Side chains at the interface of a minibinder and a Pedobacter protein

A leucine midway along an oily, largely helical surface was the landmark of this site, with neighbouring side chains of the starting binder gathered around it. The target was a DUF2059 domain-containing protein from Pedobacter puniceum, and the binder was a 71-residue miniprotein with two helices. All structures and changes in binding came from computation, not experiment.

Target sequence: MFIMNYFIVYIFLTITIGYHQVCFSQPKQEKIIELTKLMKQDSLMEKVIKSTLGPLLSQQNNLKTRLAMEKKINEMLPLINEMNEKLLENDLVKIYMNYFTETDIDELIKFYSSPIGRKLHSVSPTITKELITIVNQKYLPIILKTVSQN

Starting binder: MFGEYFAIAASSLLAVLAELKPVVEELEEEAEDNDDDEEEKEELEELEEKIEKAMEKLSIAASVLEGIPIQ

The landmark was target Leu53. Each round made replacements in the binder and compared the result with the baseline, the best design up to that point.

The first round made Y5N and K57R, and predicted binding was about unchanged, so the baseline stayed. Binder Tyr5 had rested against target Gln41, Leu44 and Leu88 and hydrogen-bonded to the backbone of Met39 and Gln41. Asparagine kept only the bond to Met39, while the new arginine left target Leu140. Fresh contacts from binder Met1 and Ala61 may have compensated.

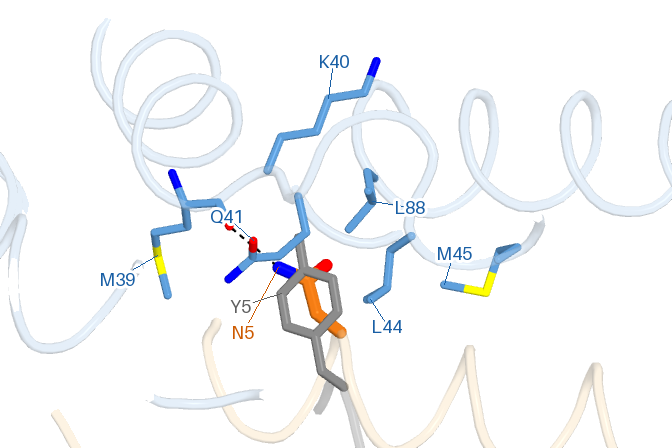
Y5N near target Met39, Gln41, Leu44 and Leu88, with the old side chain gray, the new one orange and target residues blue. Only one of the repeated predictions is pictured each time, with dashes for its possible hydrogen bonds; the text goes by what most predictions agree on, which may be fewer bonds.

S12G, E40K and L47A together were predicted to impair binding severely and were dropped. Binder Ser12 had touched target Ile80, and Leu47 had lain against target Leu56, Gln60 and Met69. The variant could not be placed reliably on the target. Glycine loosens helices and alanine covers little surface, but no single cause could be identified.

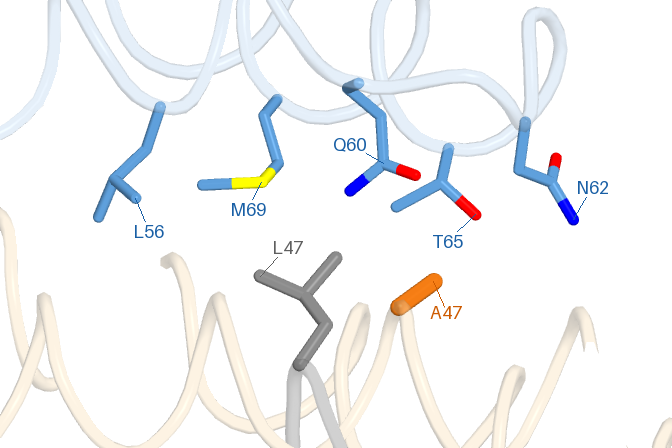
L47A with target Leu56, Gln60 and Met69.

With L20V and E30L, the design came out behind in the prediction and was set aside. At position 20, the shorter valine still met target Met69 and Lys72 but no longer reached Ile73. Leucine at 30, having no charge, gave up the salt bridge to target Lys64. Either loss could have contributed.

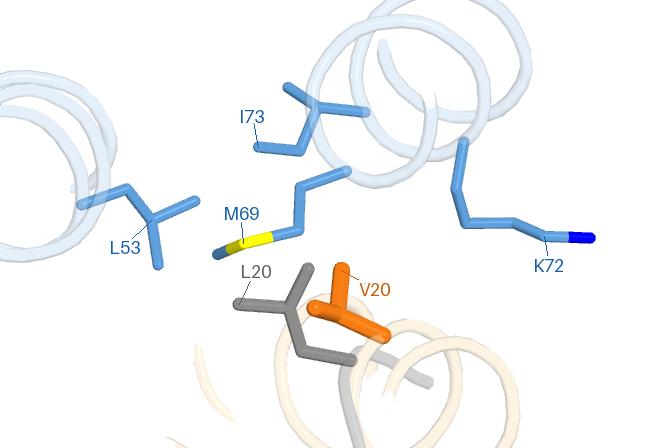
L20V among target Met69, Lys72 and Ile73.

P22K, K50Q and A61D gave a better predicted binder, which became the baseline. Binder Asp61 touched target Ile132 and hydrogen-bonded to Asn136, where alanine had made no lasting contact. Binder Gln50 kept the hydrogen bond to target Gln59 but left Leu56. Position 22 stayed off the interface, although removing a proline may have steadied the first helix. The credit belonged to the set.

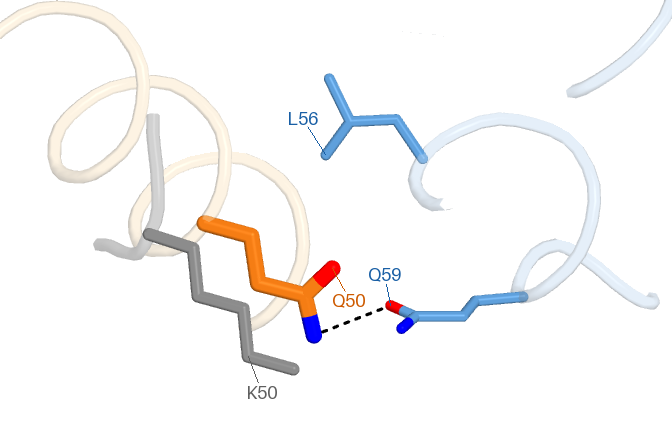
K50Q beside target Leu56 and Gln59.

Next came E4L, L13I and E30I, which scored level with the baseline and were not kept. Binder Ile13 added target Met45 and Ile49 to the Val48, Thr52 and Leu53 that leucine had touched. Position 4 traded a hydrogen bond with target Tyr96 for contact with Leu92, and the salt bridge at 30 disappeared. Gains and losses may have cancelled, but the bridge did not appear indispensable.

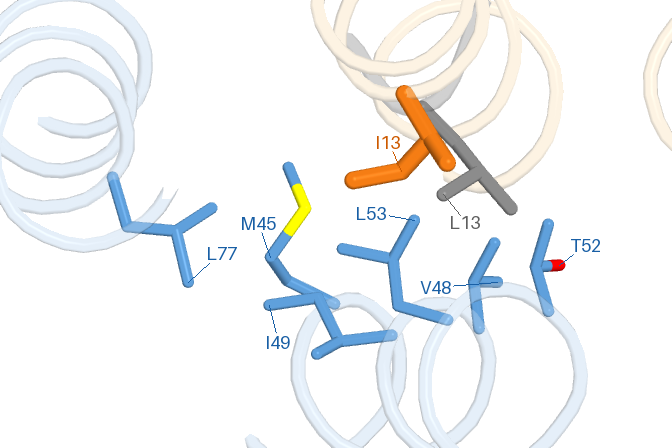
L13I with target Met45, Val48, Ile49, Thr52 and Leu53.

The combination of M1F, L17A and L20Q was expected to hurt badly, and the baseline stood. Binder Phe1 met target Met39 as methionine had, but Ala17 only grazed Leu53. Binder Gln20 lost target Lys72 and gained a hydrogen bond to the backbone of Met69. That bond was probably poor payment for removing two leucines from a greasy surface.

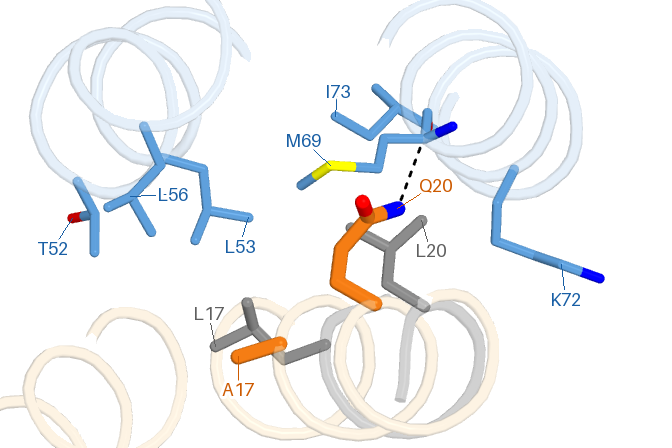
L20Q and L17A near target Leu53, Met69, Lys72 and Ile73.

A round with E19Y and E43S scored far below the baseline and was discarded. Binder Tyr19 lay against target Lys72 and Met76, just as glutamate had, and position 43 still hardly reached target Gln60. These contacts did not explain the drop, though a lost attraction between glutamate and lysine was one possibility.

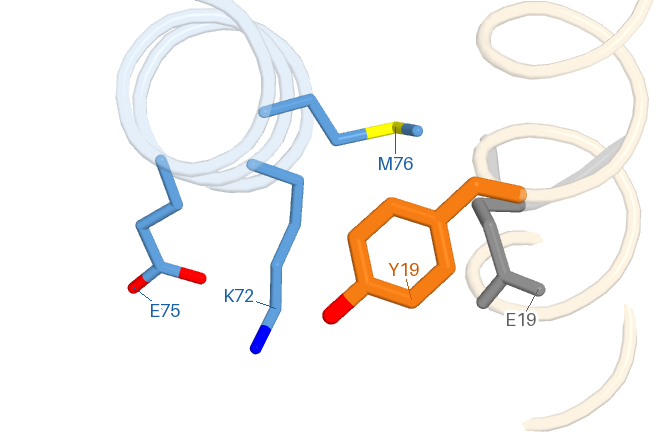
E19Y beside target Lys72, Glu75 and Met76.

L13V and V64I were predicted to improve binding, and both were carried forward. Although smaller than leucine, binder Val13 kept target Val48, Thr52 and Leu53 and added Ile49. Binder Ile64 extended from target Val135 to Ile132. Side chains that branch near the backbone seemed to fit at 13, since isoleucine had also reached Ile49, but neither replacement was tested alone.

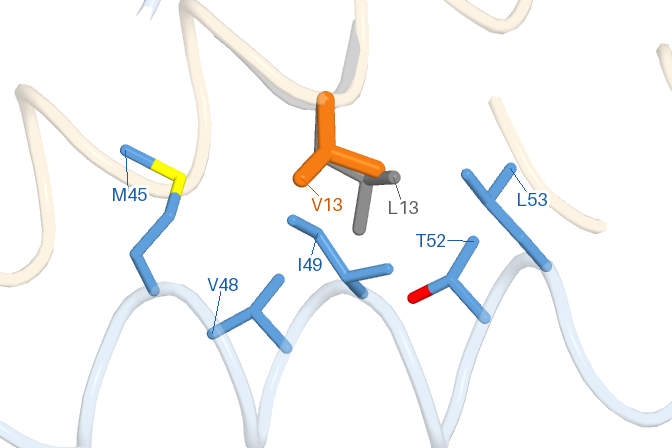
L13V among target Val48, Ile49, Thr52 and Leu53.

Making E19D and E30N produced a poorer predicted binder, which was not retained. Binder Asp19 preserved the charge and the contacts with target Lys72 and Met76, whereas Asn30 lost hold of target Lys64. Since an earlier design had tolerated losing that salt bridge, the shorter reach at 19 may also have mattered.

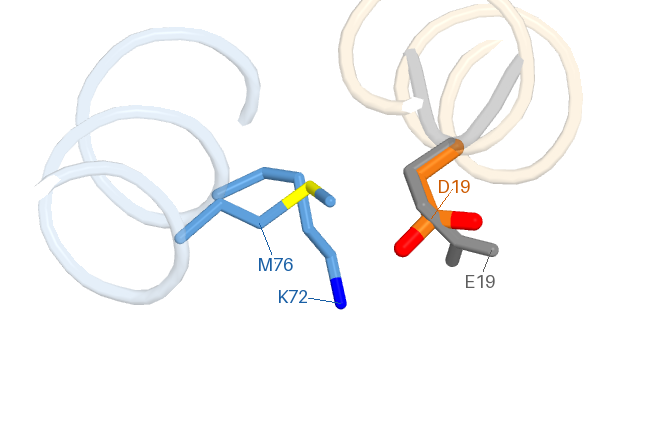
E19D next to target Lys72 and Met76.

The pair E4M and V16I came out ahead in the prediction and formed the next baseline. With its extra carbon, binder Ile16 reached target Ile80 while keeping Leu53 and Met76, plausibly filling the hydrophobic space more completely. Binder Met4 exchanged the hydrogen bond to target Tyr96 for nonpolar contact with Leu92, much as leucine had done there.

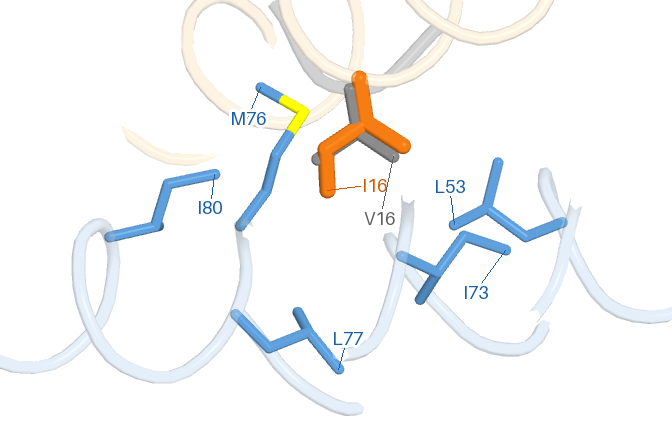
V16I with target Leu53, Met76 and Ile80.

L65A, G67A and I68V were expected to help, and all were adopted. Binder Ala65 largely withdrew from target Thr128 and Ile132, but Val68 picked up Thr128 alongside Leu131, and binder Ile70 settled against target Leu120. Position 67 remained out of contact, though alanine favors a helix more than glycine does. Smaller side chains may have let the binder's tail sit more comfortably.

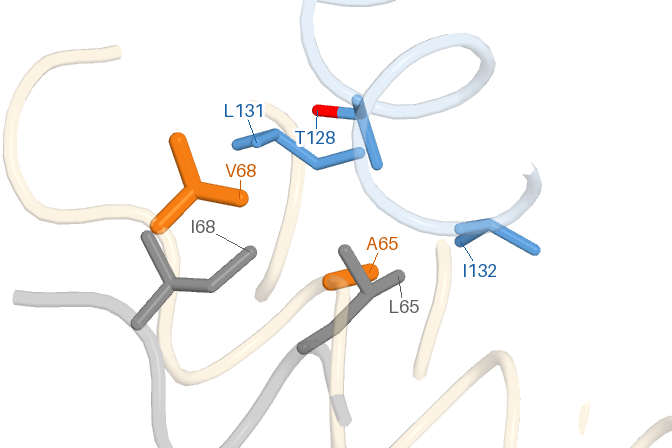
I68V and L65A near target Thr128, Leu131 and Ile132.

The design bearing Y5V, I16M and E19L scored below the baseline and went no further. Binder Val5 touched only target Leu44, surrendering the tyrosine's contacts with Met39, Lys40, Gln41 and Leu88. Binder Leu19 kept target Met76 but lost Lys72. Methionine at 16 reached more widely, to target Ile49 and Leu77, yet these added contacts did not secure a better prediction.

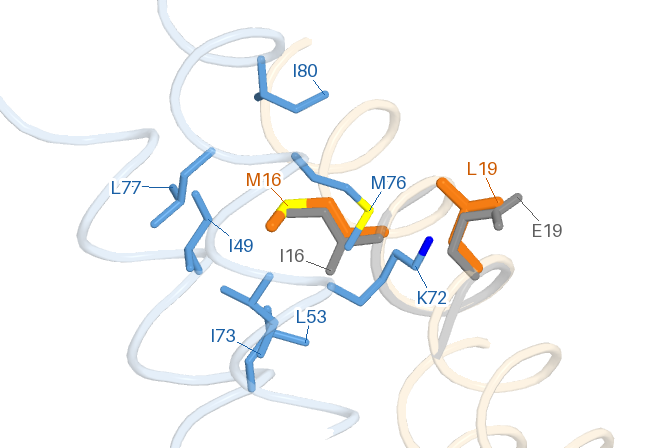
I16M and E19L with target Ile49, Leu53, Lys72, Met76, Leu77 and Ile80.

For L47Y, I64A and A65K, the prediction was a large impairment of binding, so the baseline was unchanged. Binder Tyr47 kept target Met69, added Leu56 and Gln60, and hydrogen-bonded to the backbone of Leu56. However, Ala64 let go of target Ile132 and Val135, and Lys65 found no stable partner. Uncovering that hydrophobic patch was a plausible cost, although the tyrosine could not be judged separately.

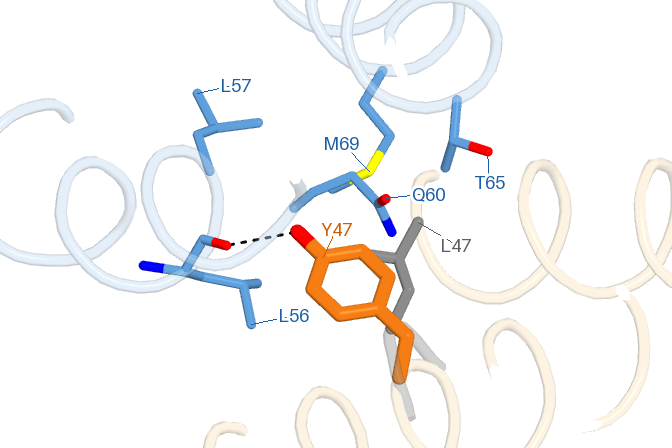
L47Y near target Leu56, Gln60 and Met69.

I16S, L17M and L44F left the design behind in the prediction and were not taken up. Small, polar serine at 16 retained target Met76 but lost Leu53 and Ile80, probably leaving the oily surface underfilled. Binder Met17 added target Leu56 to Thr52 and Leu53, while Phe44, like the leucine before it, only brushed target Thr65.

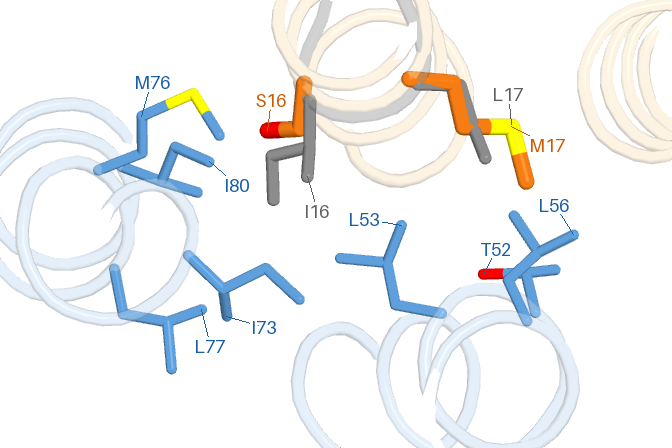
I16S and L17M with target Thr52, Leu53, Leu56, Met76 and Ile80.

Introducing S12L, E19Y and D61W yielded a much poorer predicted binder, which was rejected. Binder Leu12 kept target Met45 but swapped Ile80 for Met83. Binder Trp61 retained target Ile132 and the hydrogen bond to Asn136, adding Val135. Tyrosine at 19 again matched glutamate's contacts. Binder Leu17, Leu20 and Val23 each lost a partner, suggesting that the added bulk displaced the first helix.

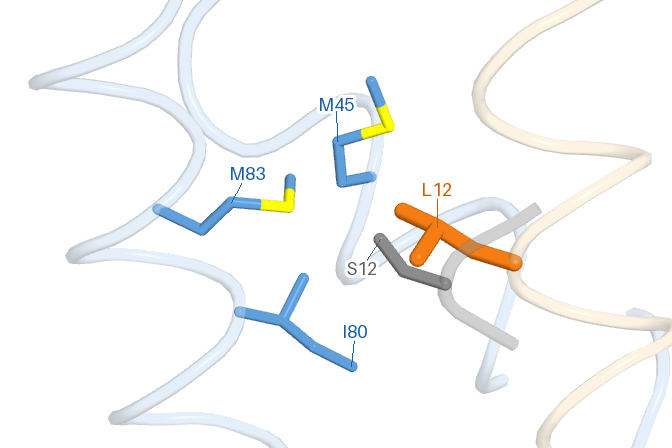
S12L beside target Met45, Ile80 and Met83.

A9F, E19R and A54W scored far below the baseline, which was retained. Binder Phe9 added target Ile49 and Thr52 to Met45 and Val48, and Trp54 spread over target Thr52, Leu53 and Leu56. Meanwhile, binder Phe2 and Phe6 lost target Leu44, and Tyr5 lost Met39, as though the rings had wedged the partners apart. Arginine at 19 kept the old contacts but put a positive charge beside target Lys72.

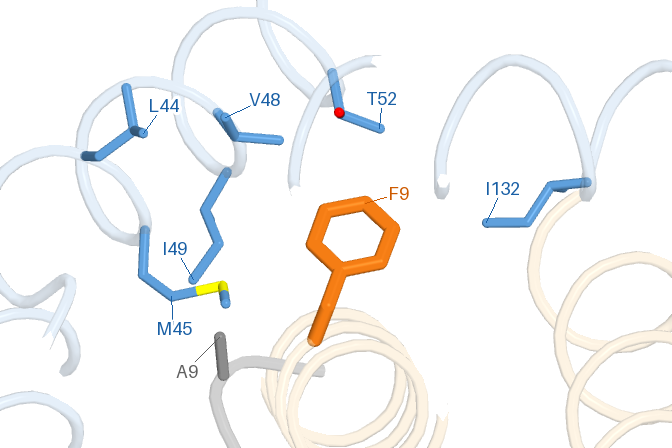
A9F among target Met45, Val48, Ile49 and Thr52.

The best design overall carried E4M, L13V, V16I, P22K, K50Q, A61D, V64I, L65A, G67A and I68V. It was a far better predicted binder than the start, with a confidently modelled interface.

Final binder: MFGMYFAIAASSVLAILAELKKVVEELEEEAEDNDDDEEEKEELEELEEQIEKAMEKLSIDASIAEAVPIQ

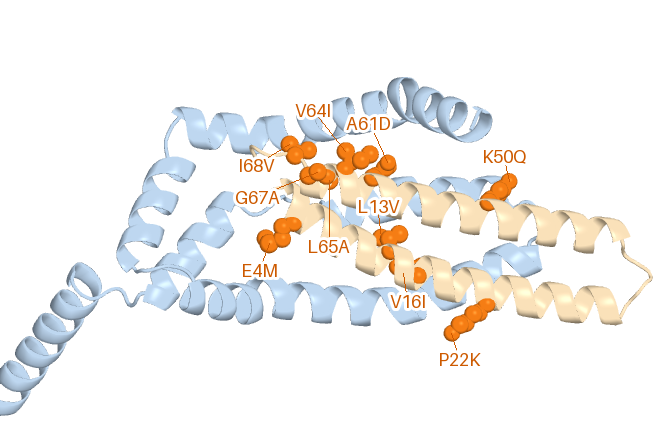
The final complex, with the target pale blue, the binder pale orange and side chains that differ from the start as orange spheres.

For this target, the predictions favored a closely fitted hydrophobic stripe on the binder's first helix. Binder Val13, Ile16, Leu17 and Leu20 covered the target surface around Ile49, Leu53, Ile73 and Met76, with small residues at 9 and 12 facing target Met45. Binder Phe2, Tyr5 and Phe6 supplied aromatic contact around target Gln41 and Leu44, and Met4 met target Leu92. On the opposite strand of the hairpin, binder Leu47 lay on target Met69, Asp61 hydrogen-bonded to target Asn136, and Ile64 and Val68 covered the target's stretch from Thr128 to Val135.

The predictions also favored keeping binder Glu19 beside target Lys72, since every design that replaced it fell behind, while support for the Glu30 salt bridge was weaker. They argued against small or polar residues at binder positions 16, 17, 20 and 64, and against bulky ones at 9, 12, 54 and 61. Because replacements always came in groups, each preference remained an inference.